The target is a hemerythrin-like domain-containing protein from Cystobacterineae.

Target sequence: MDAIAMLKQQHQEVDELFDRIQKADADERITLLGQVSEKLTLHATIEERHFYPFCMRMGIQDMVDRSLQEHAEVKQLIADILQMKRHDPRLMQDTMKLMKSVQEHVKEEENVLFPRLTSVASEGDLGTVAMEMQRTMDEMSQQELLKMAEYEGSTVMP

Starting nanobody, numbered sequentially along the chain: QVQLVESGGGLVQAGGSLRLSCAASGLNDGFQRIAWFRRAPGKEREFVAAISLIDDKTYYADSVKGRFTISRDHAKNTVSLQMNSLRPEDTAVYYCAAINLFNSLPGSTLQKYDYWGQGTRVTVSA

A model of the two together, with the target as the first chain:
């Protein structure tokens, strides 16, 4: 699976999660918001570390700069949402704002960025970037486990 | 205001089982991760197990893997730790702890658990 196909699949998974969020009751919505937040964060990480640097090497700097700004906006919305209580009256409003921001970002990537990249990048290069992206996703899962098992710091205990 | 209350501790013979429960109140419903830690006499606190609210994925310390099972009861808003094949080395005070999901997202620096229970004592006799 090449890098573009991998990203498109992740876009579809996120879209399905947002559809479920809109239909969910309050309890399921909290779980689904956590799920989409983790997927979006990992998705942004592999783009920022591997995919966008590759796009820049292929001469697509201006679209990458805009995409990075959009990632910052999405990350701020996620931070706000994950710090709200279940009954915060703004939770659903900010959720819909997050969904709209992500959908607009995805449209730009799939309709403009990906076709432009395909016109200049080889199939081999897209496969190599996909392997780098997959390796990072695997590393992030392992790092999460190590943090839980080796957590230290200024934790306050009774 | 978040409060965590552990229960289910006690005295058990080696090879036996106990089930610990962590009742949580005042959490930001669904945006918290709950984990179990333990502290044996004269030792530092150590991680035991955690459960992700996202996909119910479970994480275990190597010392308890295969013997302990962490689970979540959505209806009761509780997290349980089933401890089987107990050994004298499992003797400790067991604590549940909670951390906001934002601090555990991929790529973030995991900082600290924000809330801790008072603990429940488990004693495993030879």
């Amino acid at each position: 699976m090449d890098a573009i196909a991998m990203l498109k699949q992740q876009h579809q998974e996120v879209d399905e999660l947002f559809d479920r969020i809109q239909k969910a009751d309050a309890d399921e919505r909290i779980t689904l918001l956590g799920q989409v937040s983790e997927k979006l964060t990992l998705h942004a990480t592999i783009e920022e570390r591997h995919f966008y640097p590759f796009c820049m090497r292929m001469g697509i700097q201006d679209m990458v700069d805009r995409s990075l700004q959009e990632h910052a906006e999405v990350k701020q919305l996620i931070a706000d949402i994950l710090q709200m209580k279940r009954h915060d009256p703004r939770l659903m409003q900010d959720t819909m704002k997050l969904m709209k921001s992500v959908q607009e970002h995805v449209k730009e990537e799939e309709n403009v960025l990906f076709p432009r990249l395909t016109s200049v990048a080889s199939e081999g290069d897209l496969g190599t970037v996909a392997m780098e992206m997959q390796r990072t996703m695997d590393e992030m899962s392992q790092q999460e486990l190590l943090k839980m098992a080796e957590y230290e710091g200024s934790t306050v205990m009774p | 205001q978040v409060q965590l209350v552990e229960s289910g501790g006690g005295l058990v013979q080696a090879g036996g089982s106990l089930r610990l429960s962590c009742a949580a109140s005042g959490l930001n419903d669904g945006f918290q991760r709950i984990a179990w830690f333990r502290r044996a006499p004269g030792k530092e606190r150590e991680f035991v197990a955690a459960i992700s609210l996202i996909d119910d994925k479970t994480y275990y310390a190597d010392s308890v893997k295969g013997r302990f099972t962490i689970s979540r009861d959505h209806a009761k808003n509780t997290v349980s730790l089933q401890m089987n094949s107990l050994r004298p080395e499992d003797t400790a005070v067991y604590y549940c702890a909670a951390i906001n999901l934002f601090n555990s997202l991929p790529g973030s620096t995991l900082q600290k658990y924000d809330y801790w229970g008072q603990g429940t004592r488990v004693t495993v006799s030879a």

The binding verdicts here come from assessing predicted interfaces, so structures and outcomes alike are computed, not measured.

## Variant 1: T109G

If T109G is engineered into CDR3, the target is predicted to find the nanobody an essentially unchanged partner. Neither version can be placed reliably on the target, so there are no contacts to show what removing threonine's hydroxyl and methyl groups does. The starting design remains the incumbent.

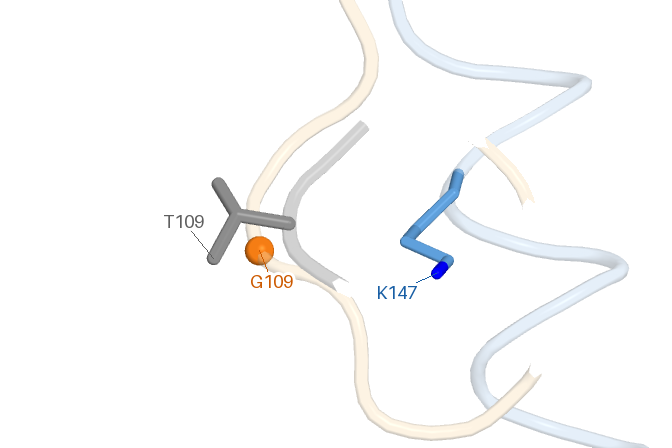
T109G is shown with target Lys147, with the old side chain in gray, the new residue in orange and the target's residues in blue. Each close-up shows one of several predicted models, with close polar atoms joined by dashes; the description keeps to bonds found in a majority of the models.

## Variant 2: G107Y

Carrying G107Y, the binder forms a modelled interaction weaker than the incumbent's. A large aromatic residue in place of glycine may restrict how CDR3 bends, but neither design docks convincingly enough to check that. Gly107 stays.

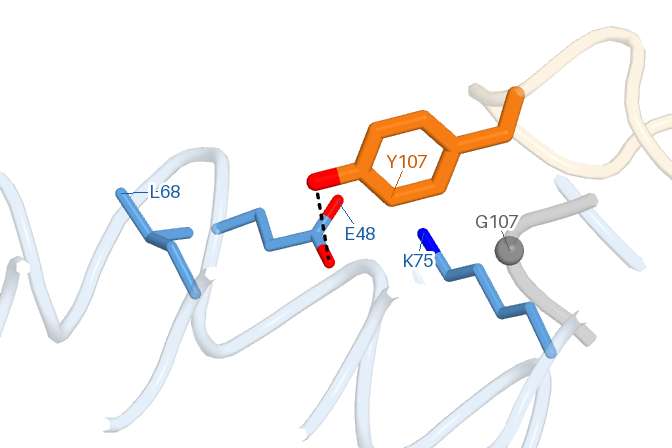
G107Y with target Glu48, Leu68 and Lys75, the old binder laid onto the new pose.

## Variant 3: F102L

The prediction is that F102L strengthens binding. With phenylalanine at this CDR3 position the binder has no well-defined placement, whereas Leu102 settles against Ala79, Leu82 and Gln83 on a target helix. Leucine is still hydrophobic but is smaller, and I suspect it fits this surface more easily than a rigid ring. This variant becomes the incumbent.

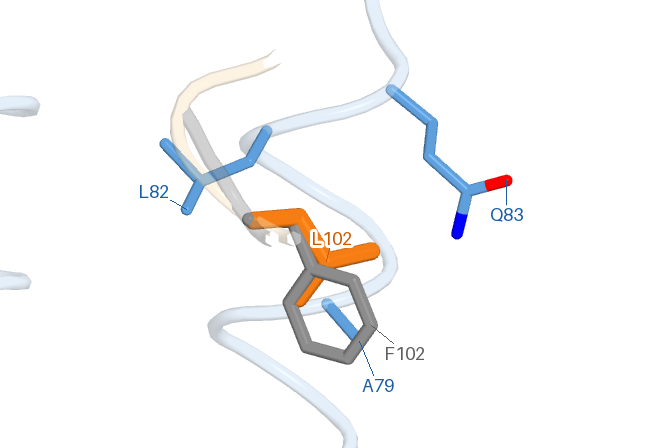
F102L beside target Ala79, Leu82 and Gln83.

## Variant 4: F31G

For the F31G variant, the computed verdict is a severely impaired binder. In the incumbent, Phe31 of CDR1 lies on a nonpolar patch formed by target Ile30, Leu33, Gly34, Ile81 and Leu82. Glycine has no side chain to cover that patch, which probably explains why the complex loses its defined arrangement. Phe31 is retained.

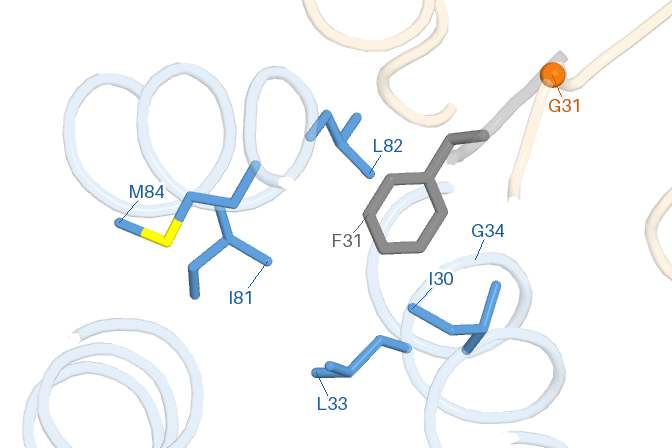
F31G laid onto the incumbent's pose, with target Ile30, Leu33, Gly34, Ile81, Leu82 and Met84.

## Variant 5: S104E

With S104E built into CDR3, the target is expected to find the binder a much looser partner. Ser104 only grazes target Lys147. A glutamate could in principle pair with that lysine, yet the variant finds no reliable binding mode. So slight a contact hardly explains the loss, though the site may lack room for a longer, charged side chain. The replacement is dropped.

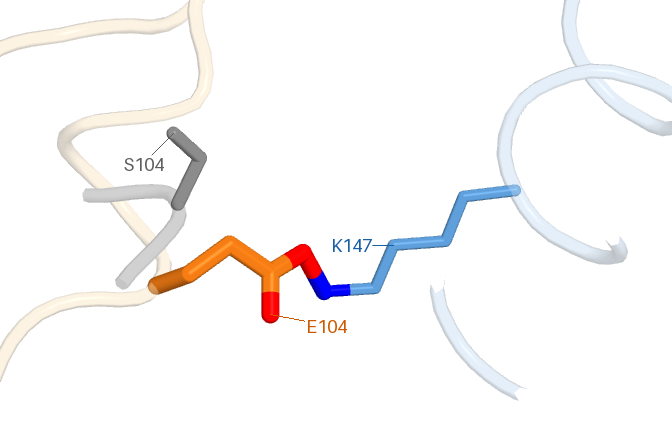
S104E near target Lys147.

## Variant 6: L102W and K112Y

Carrying both L102W and K112Y in CDR3, the binder makes a weaker predicted interaction than the incumbent. Beforehand, Leu102 rests on target Ala79, Leu82 and Gln83, and Lys112 just brushes target Glu152; afterwards the docking is uncertain. Tryptophan may be too bulky at 102, as phenylalanine seems to be, but its effect cannot be separated from that of K112Y. Neither is kept.

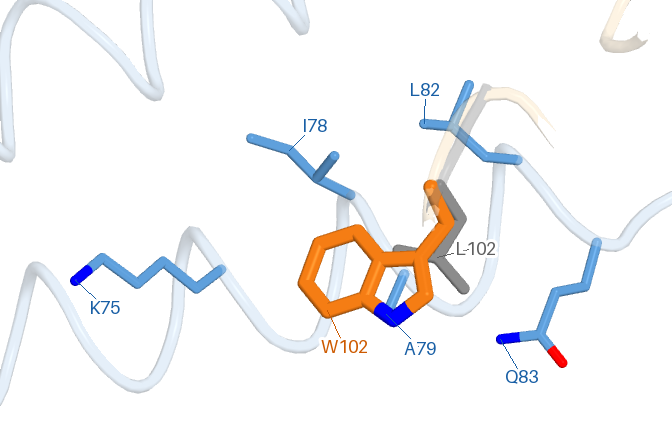
L102W with target Lys75, Ile78, Ala79, Leu82 and Gln83.

## Variant 7: F31L

The expectation is that F31L greatly weakens binding. Phe31 spans the target patch running from Ile30 and Leu33 across to Ile81 and Leu82, while the leucine variant has no trustworthy placement. Hydrophobic character alone is apparently insufficient, and I infer that the patch needs the size or flat face of the ring. The incumbent stands.

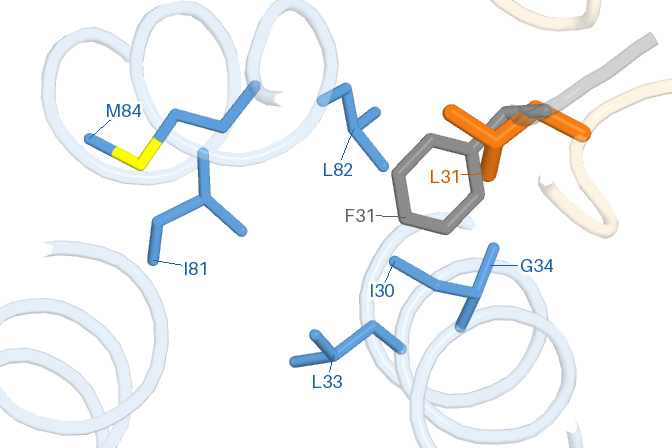
F31L among target Ile30, Leu33, Gly34, Ile81, Leu82 and Met84.

## Variant 8: P106L

On P106L, the modelled verdict is a far poorer binder. Pro106 in CDR3 sits against target Thr41 and Leu42, and with leucine there the nanobody no longer docks in a definite way. Since both residues are nonpolar, the likelier cause is the loss of proline's backbone restraint, or leucine's extra reach. Proline stays.

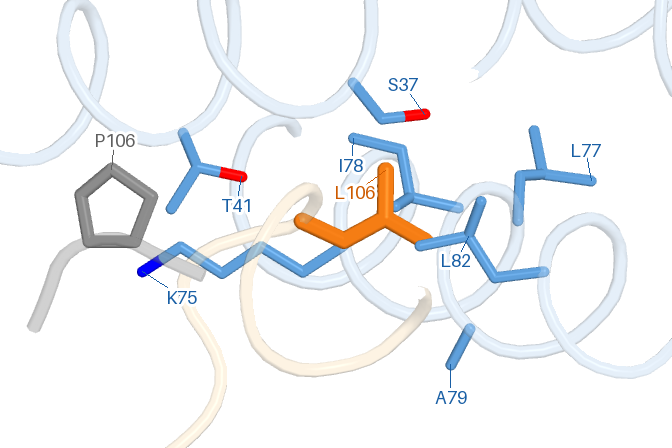
P106L laid onto the incumbent's pose, with target residues including Ser37, Thr41, Ile78 and Leu82.

## Variant 9: R33W

If R33W goes into CDR1, the target is predicted to hold the binder far more loosely. Arg33 forms a salt bridge with target Glu38 and leans on target Met148. Tryptophan could offer the methionine a nonpolar surface but has no charge for the glutamate, and the variant's position becomes uncertain. Lost charge or added bulk could be responsible, and the replacement is discarded.

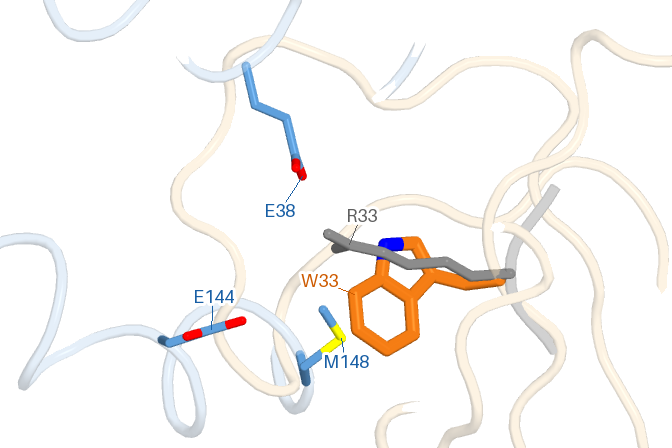
R33W superposed on the incumbent's pose, with target Glu38, Glu144 and Met148.

## Variant 10: R33S

Bearing R33S, the binder forms a computed interaction much weaker than the incumbent's. Serine is too short and too neutral to reproduce arginine's contacts with target Glu38 and Met148, and again no dependable complex emerges. With a small and a large residue both failing, crowding is an incomplete explanation, and the long, positively charged side chain probably matters in itself. Arg33 remains.

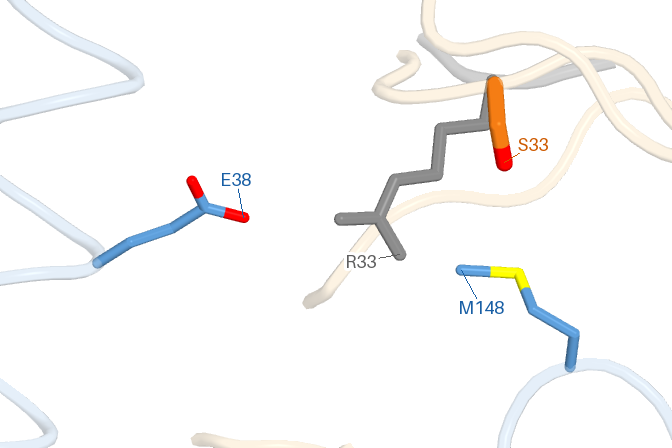
R33S superposed on the incumbent's pose, with target Glu38 and Met148.

## Variant 11: F31G and Q111D

The prediction is that F31G together with Q111D sharply weakens binding. In the incumbent, Phe31 covers its nonpolar patch, while Gln111 of CDR3 lies against target Lys147 and Met148 and hydrogen bonds to the Lys147 backbone. Its own main chain bonds to those of target Glu150 and Glu152. The double variant cannot be placed with confidence. F31G alone already causes a large loss, so this says little about aspartate at 111. Both are dropped.

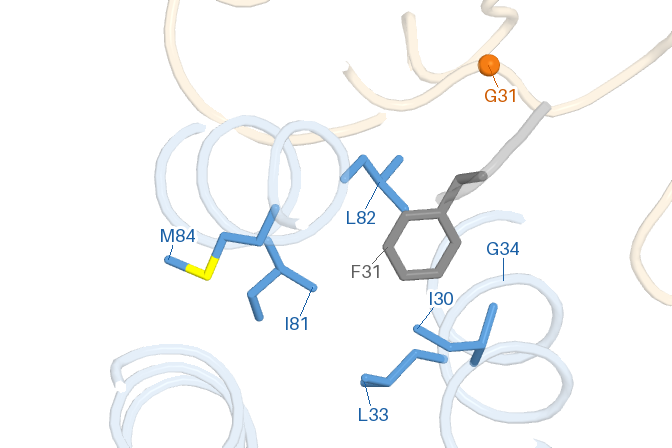
F31G from the double variant laid onto the incumbent's pose, with target Ile30, Leu33, Gly34, Ile81, Leu82 and Met84.

## Variant 12: I54S and T109G

For I54S in CDR2 combined with T109G in CDR3, the computed verdict is an improved binder. Ile54 touches target Thr31 and hydrogen bonds to it through the backbone. Ser54 instead sits over target Gly34, makes a backbone hydrogen bond to Gln35 and hydrogen bonds to Glu38, a natural partner for a hydroxyl. Residue 109 trades a glancing contact with target Glu150 for one with Lys147.

Elsewhere, binder Ser108 gains a hydrogen bond to target Lys147, and binder Asp55 meets target Gln35, although it also nears the like charge of Glu38. Binder Asn28 and Asp29 lose their backbone hydrogen bonds to target Arg86, and Asp29 leaves target Lys85. It is tempting to credit the serine, but T109G was neutral only in a design without Leu102, so the gain belongs to the pair. Both enter the incumbent.

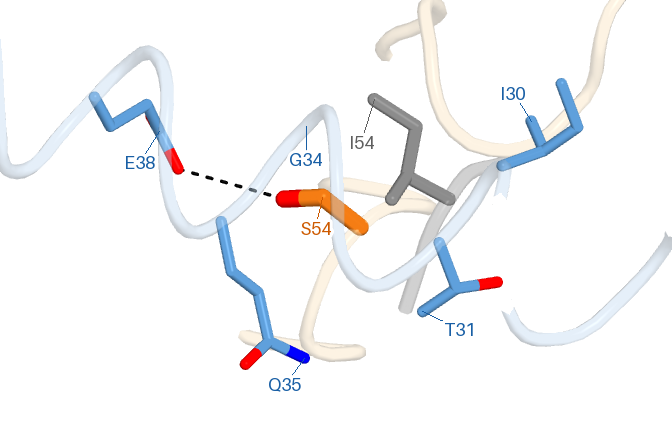
I54S with target Ile30, Thr31, Gly34, Gln35 and Glu38.

## Variant 13: F31G

If F31G is engineered into this updated incumbent, the target is expected to find it a far looser partner. Phe31 still rests on target Ile30, Leu33, Ile81 and Leu82, and without it the binding mode is again undefined. The new CDR2 hydrogen bonds apparently cannot substitute for this anchor, and Phe31 is kept.

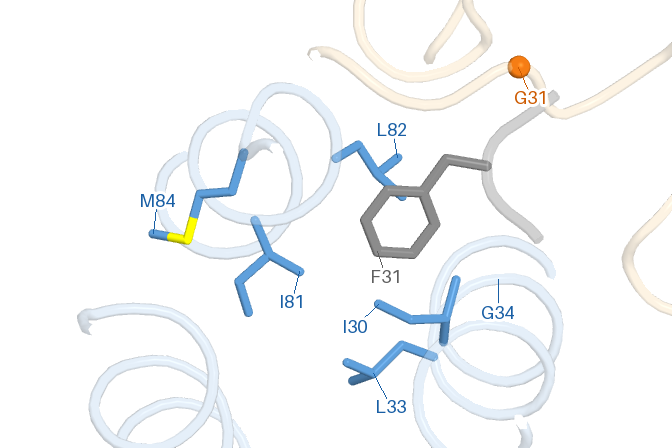
F31G laid onto the updated incumbent's pose, with target Ile30, Leu33, Gly34, Ile81, Leu82 and Met84.

## Variant 14: Q111G

Carrying Q111G, the binder forms a predicted interaction far stronger than the incumbent's. Glycine gives up glutamine's packing against target Lys147 and Met148 but preserves the main-chain hydrogen bond with target Glu152. In CDR2, Ser52 and Lys57 gain hydrogen bonds to target Glu38 and Ser141 respectively, and Ser54 takes over from Asp55 in packing against target Gln35. Binder Pro106 leaves target Thr41 and Leu42.

The local contacts do not account for so large a gain. My reading is that a smaller, more flexible residue lets CDR3 adjust and CDR2 seat better. This variant becomes the incumbent.

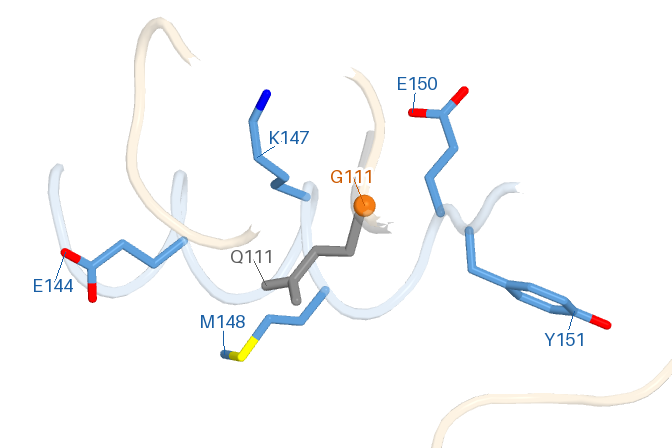
Q111G with target Glu144, Lys147, Met148, Glu150 and Tyr151.

## Variant 15: Y59W and N103Q

On Y59W paired with N103Q, the modelled verdict is a badly impaired binder. Tyr59 in CDR2 lies along target Ser141, Glu144, Leu145 and Met148 and hydrogen bonds to Glu144, while Asn103 in CDR3 scarcely reaches target Lys147. The variant has no clear docking position. Tryptophan is wider and lacks tyrosine's hydroxyl, which could spoil that fit, but neither replacement is tested alone. Neither is carried forward.

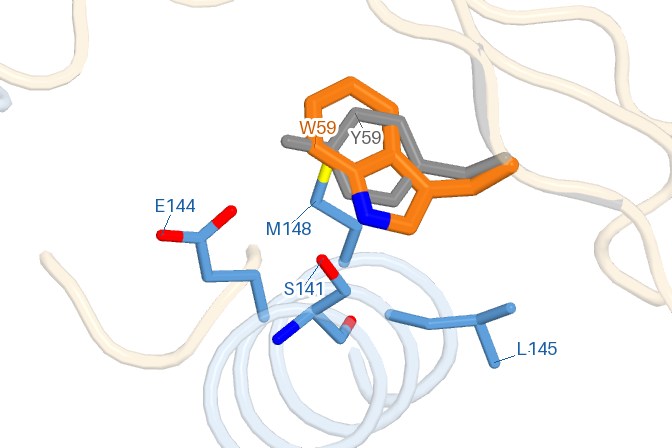
Y59W laid onto the incumbent's pose, with target Ser141, Glu144, Leu145 and Met148.

## Variant 16: S108Q

The expectation is that S108Q weakens binding greatly. Ser108 in CDR3 makes a backbone hydrogen bond to target Lys147, which Gln108 merely skims. The complex stays defined, but its contacts shift. Binder Ser104 now bonds through its backbone to that lysine, and binder Asn28 and Asp29 regain contacts with target Arg86 and Lys85. Meanwhile Asn28 loses target Ile30 and the Met84 backbone, and binder Ser52 loses its hydrogen bond to target Glu38. The longer side chain plausibly pushes the loop into a poorer seating, so Ser108 stays.

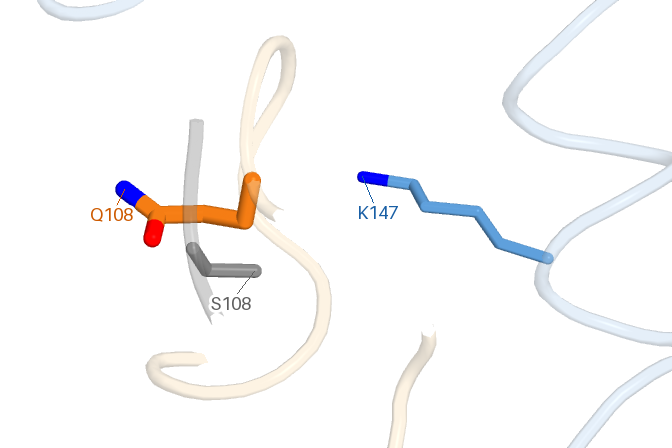
S108Q beside target Lys147.

## What the target wants from a binder

The best design overall is variant 14, which carries I54S, F102L, T109G and Q111G. It has a confidently modelled interface and is predicted to bind far better than the start.

Its sequence: QVQLVESGGGLVQAGGSLRLSCAASGLNDGFQRIAWFRRAPGKEREFVAAISLSDDKTYYADSVKGRFTISRDHAKNTVSLQMNSLRPEDTAVYYCAAINLLNSLPGSGLGKYDYWGQGTRVTVSA

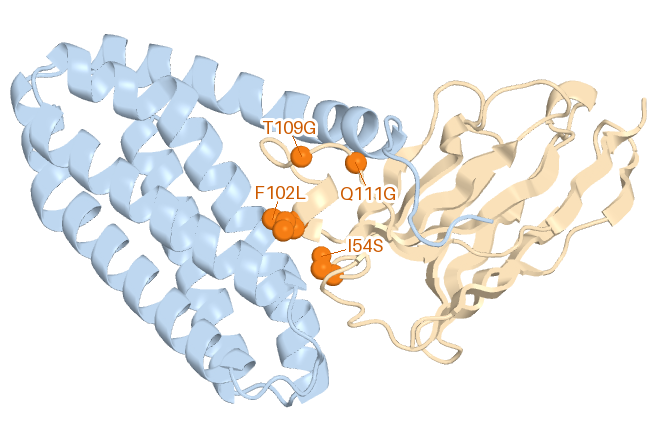
The whole final complex, with the target in pale blue, the binder in pale orange and the side chains that differ from the start as orange spheres.

The predictions favor closely fitted hydrophobic residues around target Leu82. Binder position 31 wants phenylalanine, with leucine and glycine both far worse, while position 102 prefers leucine to phenylalanine. Each site appears to have its own preferred size.

At target Glu38 and Glu144, they favor positive charge and hydrogen-bond donors. In the final model, binder Arg33 forms salt bridges with both glutamates, Ser52 and Ser54 bond to Glu38, and Tyr59 bonds to Glu144. The evidence is firmest for Arg33, since positions 54 and 59 change only in pairs and 52 is never varied.

Along target Lys147 to Glu152, they favor small CDR3 residues that bind through the backbone, namely Ser108, Gly109 and Gly111. Nearby, binder Ser104 rests on target Met148, and binder Pro106 ends up against target Met140 and Glu144. The nanobody's framework also takes part, with Phe37, Arg45, Phe47, Tyr95 and Trp116 covering target residues between Leu145 and Met157, though none of these is tested.

The predictions argue against shrinking the binder's Phe31, swapping Arg33 for a neutral residue, exchanging Pro106 for leucine, or putting longer side chains at 104, 107 and 108. They favor a binder that keeps its aromatic and charged anchors and presents a compact CDR3.